# Substitutions in a minibinder against UBC9

UBC9 is the eukaryotic conjugating enzyme that attaches SUMO to other proteins. The site considered here is mostly loops, with some helix and strand, and mixes aromatic and aliphatic side chains with charged ones.

Target sequence: MEERKSWRKDHPHGFVAKPMNMQDGTQNILSWECVVPGKEGTIWATARVPLTMTFTDDYPSKPPVCKFNLIPSTGKPLFHPNVYPSGKICLSLLDADKGWRPSLTIKQLLLGIQALLDDPNNSDPAQEEPYRIFANDRVRYERMVKAQVALLQG

Starting 64-residue minibinder: MSKKLTKEEEQRLMDLFMKKFLPGDNYEPNDELHEEILKELTPEEQKYFKRLYRLFKKIMKHMN

The predicted pose of the binder on its target:
Amino acid sequence: MEERKSWRKDHPHGFVAKPMNMQDGTQNILSWECVVPGKEGTIWATARVPLTMTFTDDYPSKPPVCKFNLIPSTGKPLFHPNVYPSGKICLSLLDADKGWRPSLTIKQLLLGIQALLDDPNNSDPAQEEPYRIFANDRVRYERMVKAQVALLQG
Amino acid sequence: MSKKLTKEEEQRLMDLFMKKFLPGDNYEPNDELHEEILKELTPEEQKYFKRLYRLFKKIMKHMN
């Protein structure tokens, strides 16, 4: 049985990762368009969440910069406690000073990002309002996430 | 003098890279094609194109 398969032929269901023709306005040399589906059994389950991975010459010594795309219909960043207003994803796997390792695969990064959606990290507030609502009003938080998921049907 | 391509020159090389290696959904490294393309480029253009190709191969190696 052959076990070496390309991403195109062997990737997690619902995930997309492919090169894109434009840069995000920086000196980075290659950007990839990705889609992360919400995990089944969570309030994110029907979401298809687009993000951009941007790689530099230092990859894999340094992680790619990963940003959730602004929500197309509103132009606003993804409502999530660990997402900066720029869309940048705050996750230790993506931080050269914390959990990044050069051996991490793109698949592992995308799976980690999927897990983050329904498991915000209380130690890494990146957007104040989502973080505050998550911490203090779970009913409102879930309502706002569900409303956002309705905008991310892909 | 300047050792860098202009942004317009870099964009042209990126467009060429995308056209040759990433048509539609079929994106795979091809070392023979890469070498053929380099023959048509100036030394400064080759330097940039090689950076793109090296990075592409690293990403593809680390996809799964």

Initially, the binder's third helix lies against target Leu30, Trp32, Phe55 and Tyr59, while its first helix and the following loop cover target Pro19. Nothing here is measured: every structure and every effect on binding is a model's prediction. Each round applies script-chosen substitutions to the running best binder.

## Round 1: isoleucine 59 to valine, asparagine 64 to threonine

Following these substitutions, the binder is predicted to bind less tightly. The shorter Val59 keeps target Trp32, Phe55 and Tyr59 but loses Leu30, and Thr64 gives up a hydrogen bond to the target's Asp10 backbone. Either loss could matter, and the starting design stays.

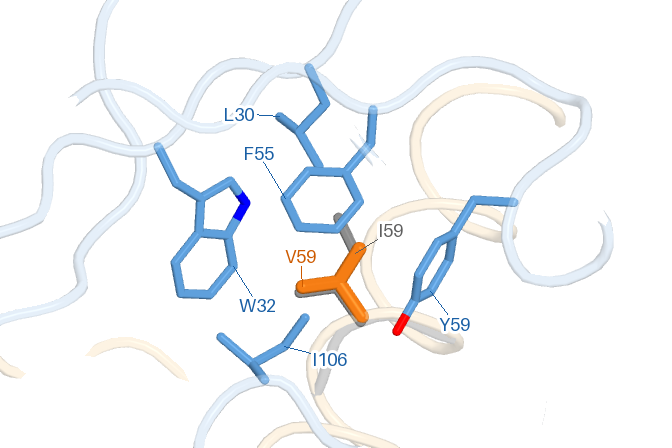
Isoleucine 59 to valine, old side chain gray and new orange, with target Leu30, Trp32, Phe55 and Tyr59 in blue. Each close-up shows one of several predicted models, with close polar atoms joined by dashes; some don't hold up in repeat predictions, and the text doesn't count them.

## Round 2: aspartate 15 to asparagine, leucine 55 to serine, asparagine 64 to threonine

Honestly, this mutant looks like a step backward in the model. Ser55 loses leucine's packing against target Leu30, Phe55, Thr56 and Tyr59, while Asn15 and Thr64 only graze the surface. Binder Tyr27 also loses its hold on target Ala17 and Trp32, and binder Arg51 its salt bridge to target Asp57.

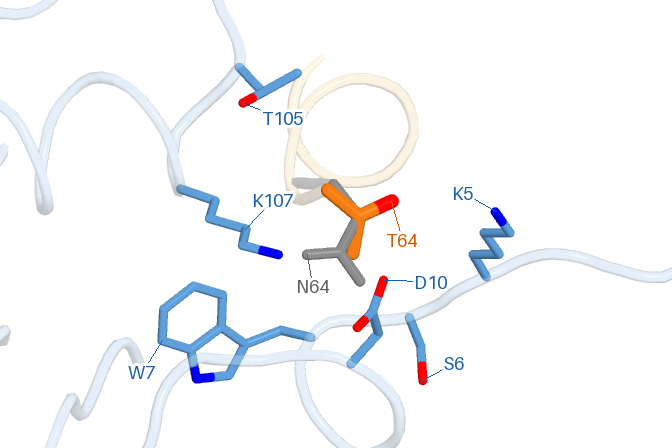
Asparagine 64 to threonine, with target Trp7, Asp10 and Lys107.

## Round 3: aspartate 15 to asparagine, phenylalanine 49 to tyrosine, asparagine 64 to threonine

Predicted affinity declines from the running best. Of the replaced residues, only Asn64 makes a definite contact, to the target's Asp10 backbone. The variant cannot be placed reliably, so the cause stays open.

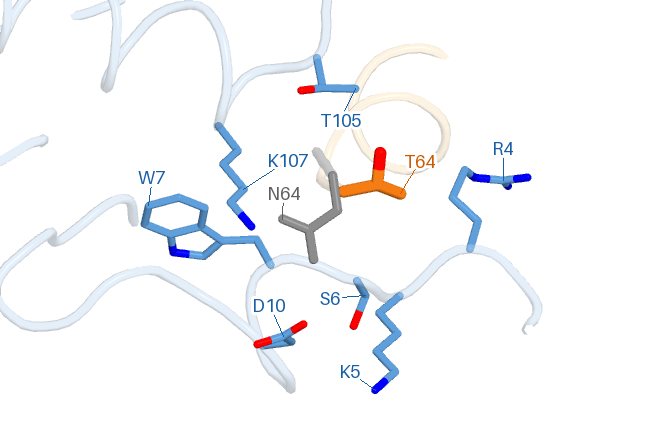
Asparagine 64 to threonine, near target Arg4, Trp7 and Asp10.

## Round 4: leucine 55 to isoleucine, isoleucine 59 to leucine

Against the running best, this variant's computed binding is judged worse. Both original residues rest on target Phe55 and Tyr59. The swaps preserve size and hydrophobicity, so branching may matter, though there is no dependable pose to check.

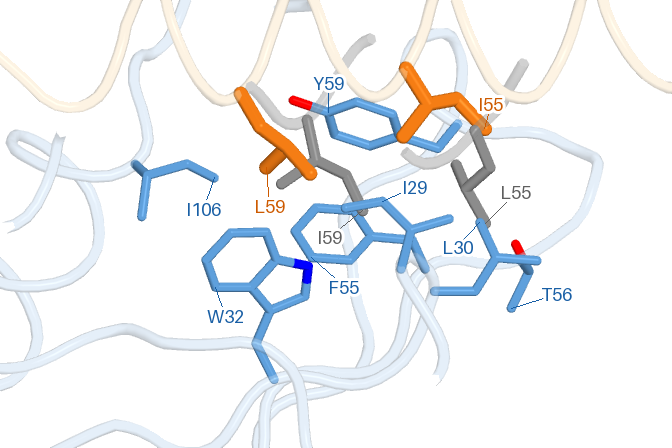
Leucine 55 to isoleucine and isoleucine 59 to leucine, with target Leu30, Phe55 and Tyr59.

## Round 5: methionine 14 to valine, leucine 22 to arginine, phenylalanine 56 to methionine

The prediction on this target is a large impairment. The original side chains cover target Leu30, Pro19 and Trp32, respectively. Disturbing these nonpolar contacts together may be too much, but the variant's placement is uncertain.

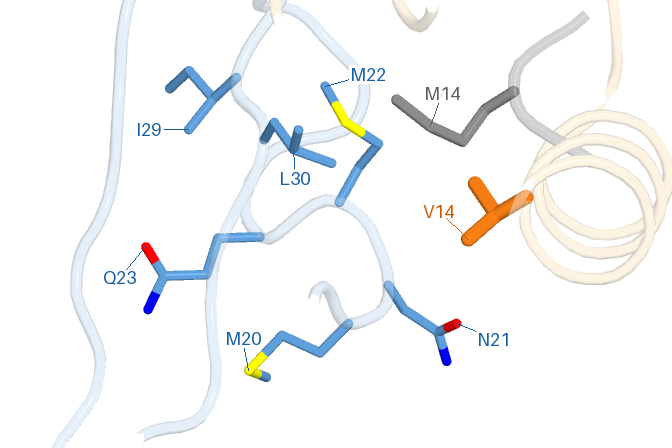
Methionine 14 to valine, with target Asn21, Ile29 and Leu30.

## Round 6: leucine 22 to proline, isoleucine 59 to valine, histidine 62 to aspartate

This variant is expected to bind less strongly than the running best. The binder shifts: Pro22 leaves target Pro19, and Val59 retains only target Trp32. Asp62 meets target Thr105, losing histidine's packing on target Tyr59 and Pro60 and the backbone hydrogen bond with Ile106.

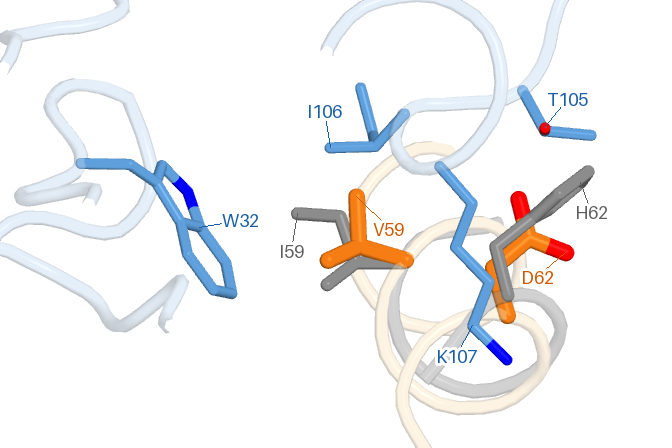
Histidine 62 to aspartate and isoleucine 59 to valine near target Trp32 and Thr105, the old binder overlaid on the new pose.

## Round 7: aspartate 15 to asparagine, leucine 22 to valine, asparagine 64 to threonine

With these substitutions, the binder is predicted to bind more tightly. Asn15 hydrogen-bonds to target Asn21, Val22 still covers target Pro19, and Thr64 settles against target Trp7 and Lys107. Asn15 and Thr64 also appear in the losing rounds 2 and 3, so context seems to matter, and no substitution is isolated. All three carry forward.

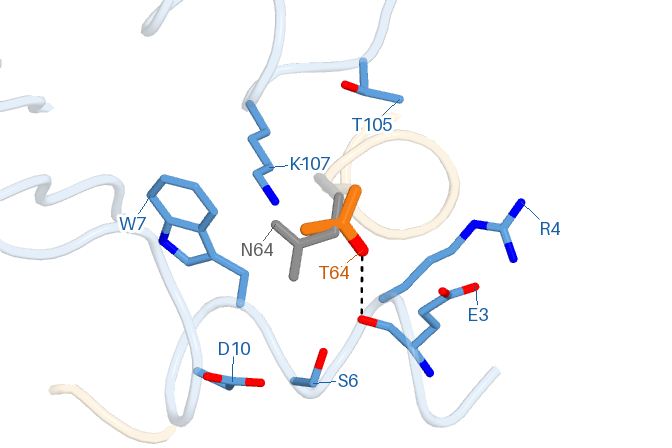
Asparagine 64 to threonine, beside target Trp7, Thr105 and Lys107.

## Round 8: phenylalanine 49 to tyrosine, leucine 55 to serine

In the model, this mutant looks like an improvement. Local contacts do not explain it: Tyr49 makes no lasting contact, and Ser55 sheds leucine's packing. The gain may come from the first helix, which trades target Asn21 and Leu30 contacts for others: binder Gln11 reaches target Gly25 and the Gln27 backbone, and binder Met14 reaches target Asn28. Both substitutions join the running best.

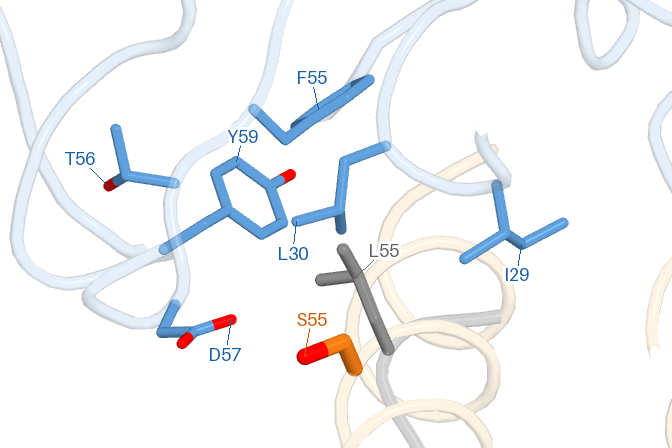
Leucine 55 to serine, with target Ile29, Phe55, Asp57 and Tyr59.

## Round 9: glutamine 11 to aspartate, arginine 51 to serine

Computed affinity falls far below the running best. Asp11 loses the hydrogen bond to the target's Gln27 backbone, and the small, neutral Ser51 cannot replace the salt bridge to target Asp57. The binder shifts, and its new contacts apparently fail to compensate.

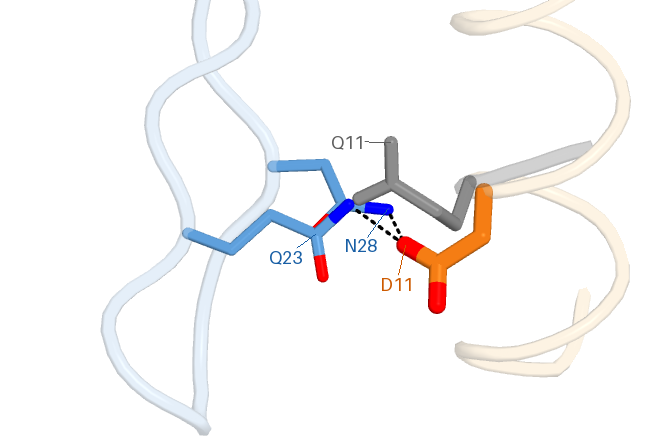
Glutamine 11 to aspartate near target Gln23 and Asn28, the old binder overlaid on the new pose.

## Round 10: tyrosine 27 to phenylalanine, serine 55 to arginine, isoleucine 59 to phenylalanine

Set against the running best, predicted binding is judged far worse. No reliable pose emerges. Phe27 lacks the hydroxyl that presumably bonds to the target's Ala17 backbone, and Phe59 may crowd target Trp32, Phe55 and Tyr59.

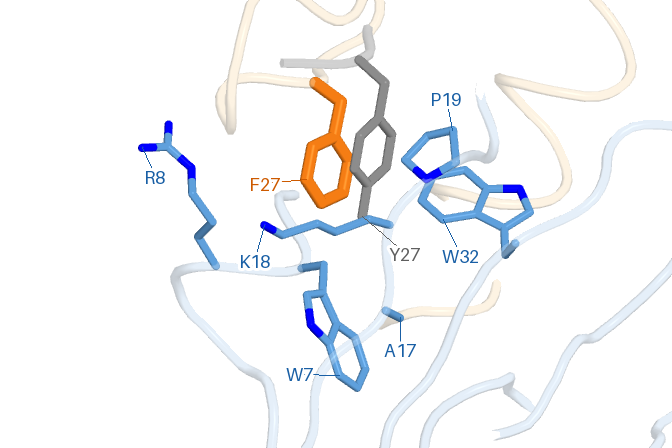
Tyrosine 27 to phenylalanine, with target Arg8, Ala17 and Trp32.

## Round 11: aspartate 25 to tryptophan, lysine 58 to glycine, threonine 64 to isoleucine

A severe impairment is expected here. The substitutions remove the charge paired with target Lys18 and the side chain lying on target Tyr59. Glycine may also loosen the third helix, though the complex is too uncertain to tell.

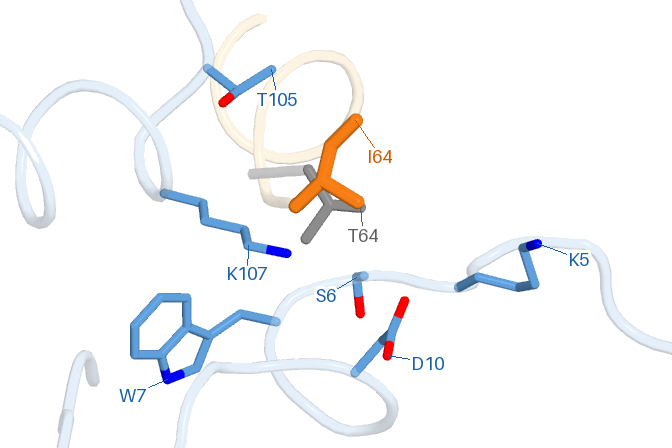
Threonine 64 to isoleucine, with target Trp7, Asp10 and Lys107.

## Round 12: tyrosine 27 to phenylalanine, methionine 60 to isoleucine

As modelled, this variant binds far less strongly than the running best. Phe27 keeps target Lys18, Pro19 and Trp32 but loses Arg8 and the Ala17 hydrogen bond. Ile60 gains packing on target Trp32, while binder Asn15 releases target Gln27. The missing hydroxyl is a plausible cause, though not an isolated one.

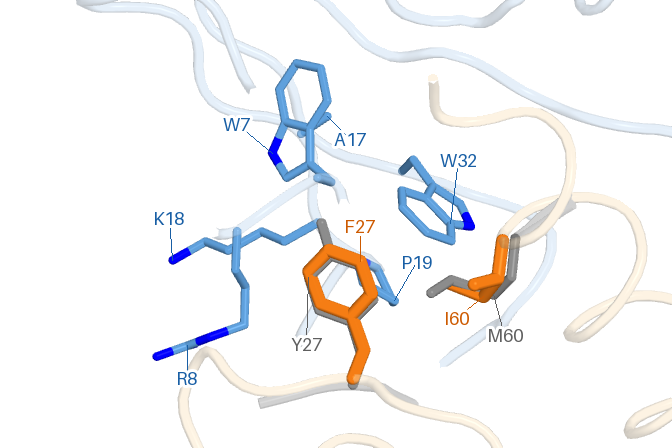
Tyrosine 27 to phenylalanine and methionine 60 to isoleucine, with target Ala17 and Trp32.

## Round 13: asparagine 15 to lysine, glycine 24 to serine, histidine 62 to arginine

Following these changes, the binder is predicted to bind much less tightly. Arg62 preserves histidine's contacts, and Ser24 only brushes the target. Suspicion falls on the first helix, where Lys15 and Gln11 both lose hydrogen bonds to target Gln27.

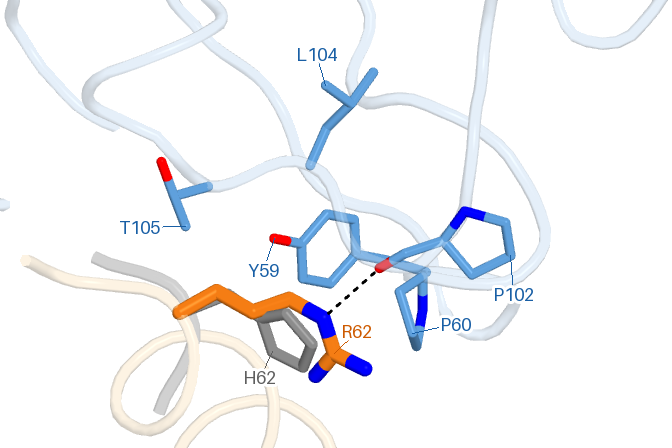
Histidine 62 to arginine, with target Tyr59, Pro60 and Pro102.

## Round 14: methionine 14 to asparagine, histidine 62 to tryptophan

Frankly, the modelled mutant looks like a long step backward. Polar Asn14 loses target Ile29. Bulky Trp62 keeps target Tyr59 but loses Pro60 and the hydrogen bonds to Pro102 and Ile106, so both ends of the interface appear to suffer.

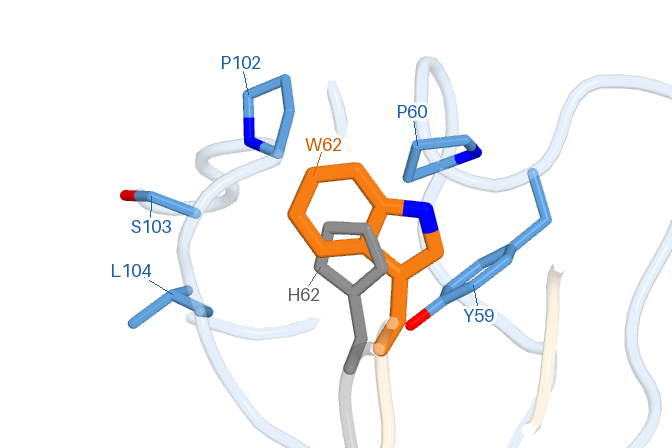
Histidine 62 to tryptophan, with target Tyr59, Pro60 and Pro102.

## Round 15: glutamine 11 to arginine, isoleucine 59 to arginine, threonine 64 to isoleucine

Predicted affinity drops steeply from the running best. Arg59 would bring a charge among target Trp32, Phe55 and Tyr59, which is probably costly, but no trustworthy pose confirms this.

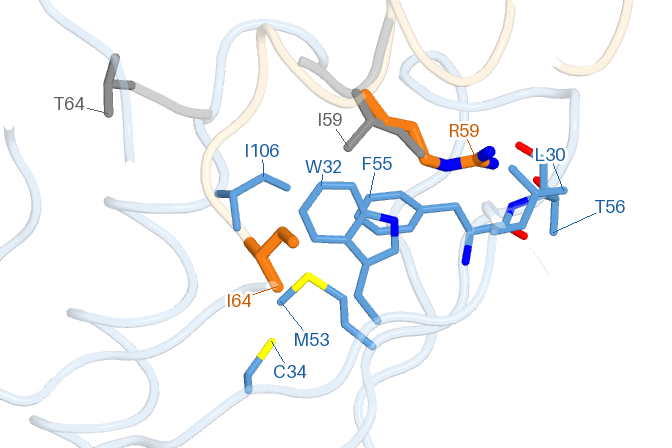
Isoleucine 59 to arginine and threonine 64 to isoleucine, with target Trp32 and Phe55, the variant overlaid on the earlier pose.

## Round 16: asparagine 26 to aspartate, tyrosine 27 to phenylalanine

This variant's computed binding is judged worse than the running best. Phe27 again loses target Arg8 and the Ala17 hydrogen bond, while Asp26 gains a salt bridge to that arginine. This might explain a milder decline than in round 12, although position 60 differs too.

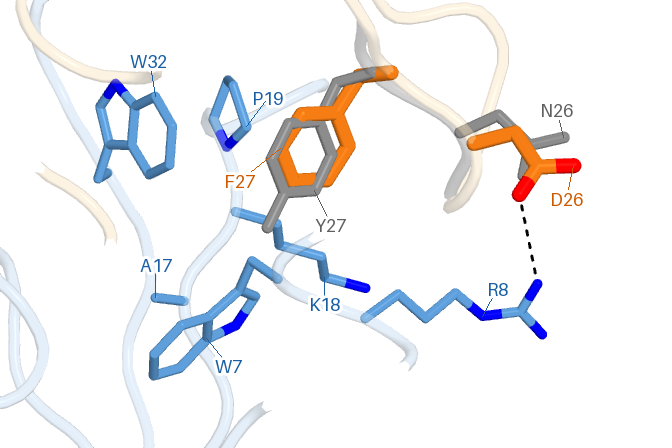
Tyrosine 27 to phenylalanine and asparagine 26 to aspartate, with target Arg8 and Ala17.

## Round 17: methionine 18 to asparagine, histidine 62 to arginine, methionine 63 to leucine

The model points to a major impairment. In the running best, Met18 spans target Pro19, Asn21, Gln27 and Ile29, and binder Met63 nestles among target Trp7, Trp32 and Ile106. Long, flexible nonpolar chains may suit both spots, but the variant's pose is unresolved.

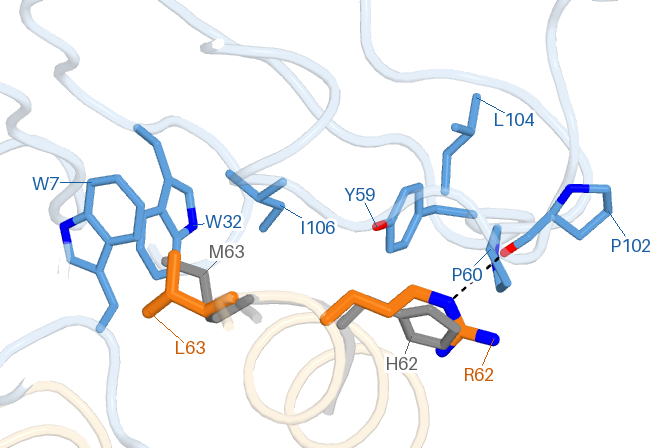
Histidine 62 to arginine and methionine 63 to leucine, with target Trp7, Trp32 and Tyr59.

## Round 18: tyrosine 27 to lysine, phenylalanine 56 to tryptophan

This variant is expected to bind much more weakly than the running best. Lys27 would put a positive charge beside target Arg8 and Lys18, and Trp56 would add bulk at target Ile29. Without a credible pose, repulsion and crowding remain guesses.

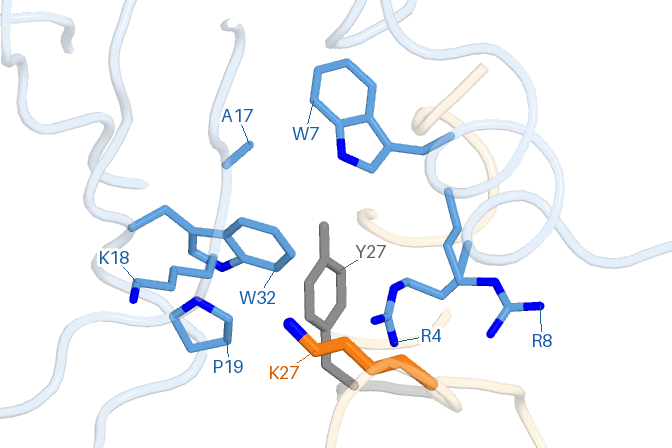
Tyrosine 27 to lysine, with target Arg8, Lys18 and Trp32.

## Round 19: aspartate 25 to glutamate, lysine 58 to methionine

After these substitutions, the binder is predicted to bind far less tightly. Glu25 keeps the charge yet loses the salt bridge to target Lys18, suggesting that length matters. Met58 holds target Tyr59 and adds Pro60, but binder Asn15 again releases target Gln27.

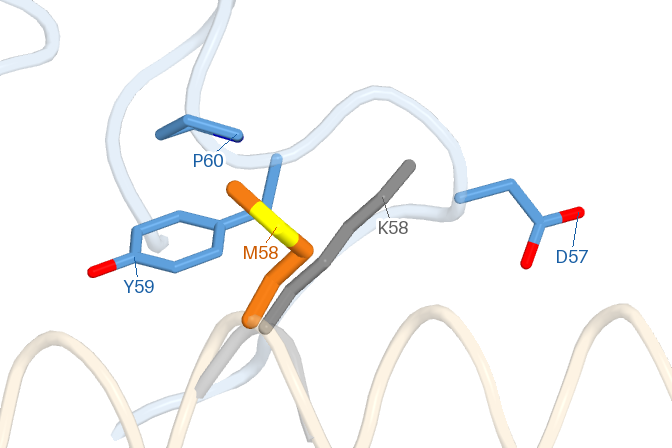
Lysine 58 to methionine, with target Asp57, Tyr59 and Pro60.

## What the predictions favor

The overall best is the round 8 design, predicted to bind far better than the start, with a confidently modelled interface. It carries Asn15, Val22, Tyr49, Ser55 and Thr64.

Final sequence: MSKKLTKEEEQRLMNLFMKKFVPGDNYEPNDELHEEILKELTPEEQKYYKRLYRSFKKIMKHMT

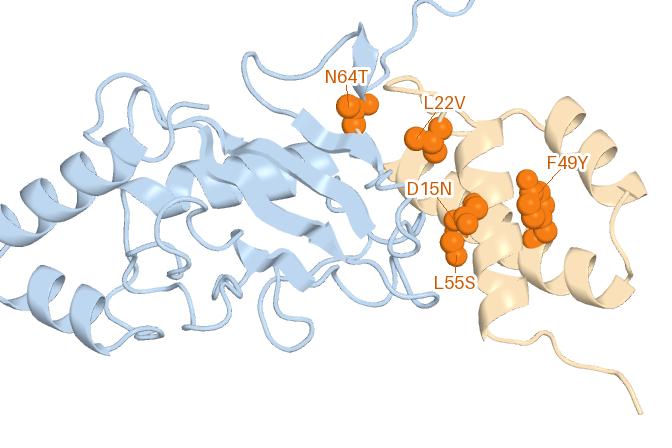
The final complex, target pale blue and binder pale orange, with side chains that differ from the start as orange spheres.

Every round changes several residues, so individual preferences are inferences. The predictions favor well-fitted nonpolar side chains on the binder: Ile59 against target Trp32, Phe55 and Tyr59; Met63 against target Trp7, Trp32 and Ile106; Met14 and Met18 over target Ile29; and Val22 on target Pro19.

They also favor precisely placed polar groups. Binder Tyr27 combines ring packing with a hydrogen bond to the target's Ala17 backbone, and the binder's Gln11 and Asn15 amides hold target Gln27. Binder Asp25 and Arg51 pair with target Lys18 and Asp57, respectively. Binder His62 rests on target Tyr59 and Pro60 while bonding to nearby backbone.

The predictions argue against replacing binder Tyr27, even with phenylalanine, reshaping or charging Ile59, putting aspartate or tryptophan at position 62, or breaking those salt bridges. Extra packing alone is a poor guide, since the best design gives up a leucine's contacts and several losing variants gain new ones.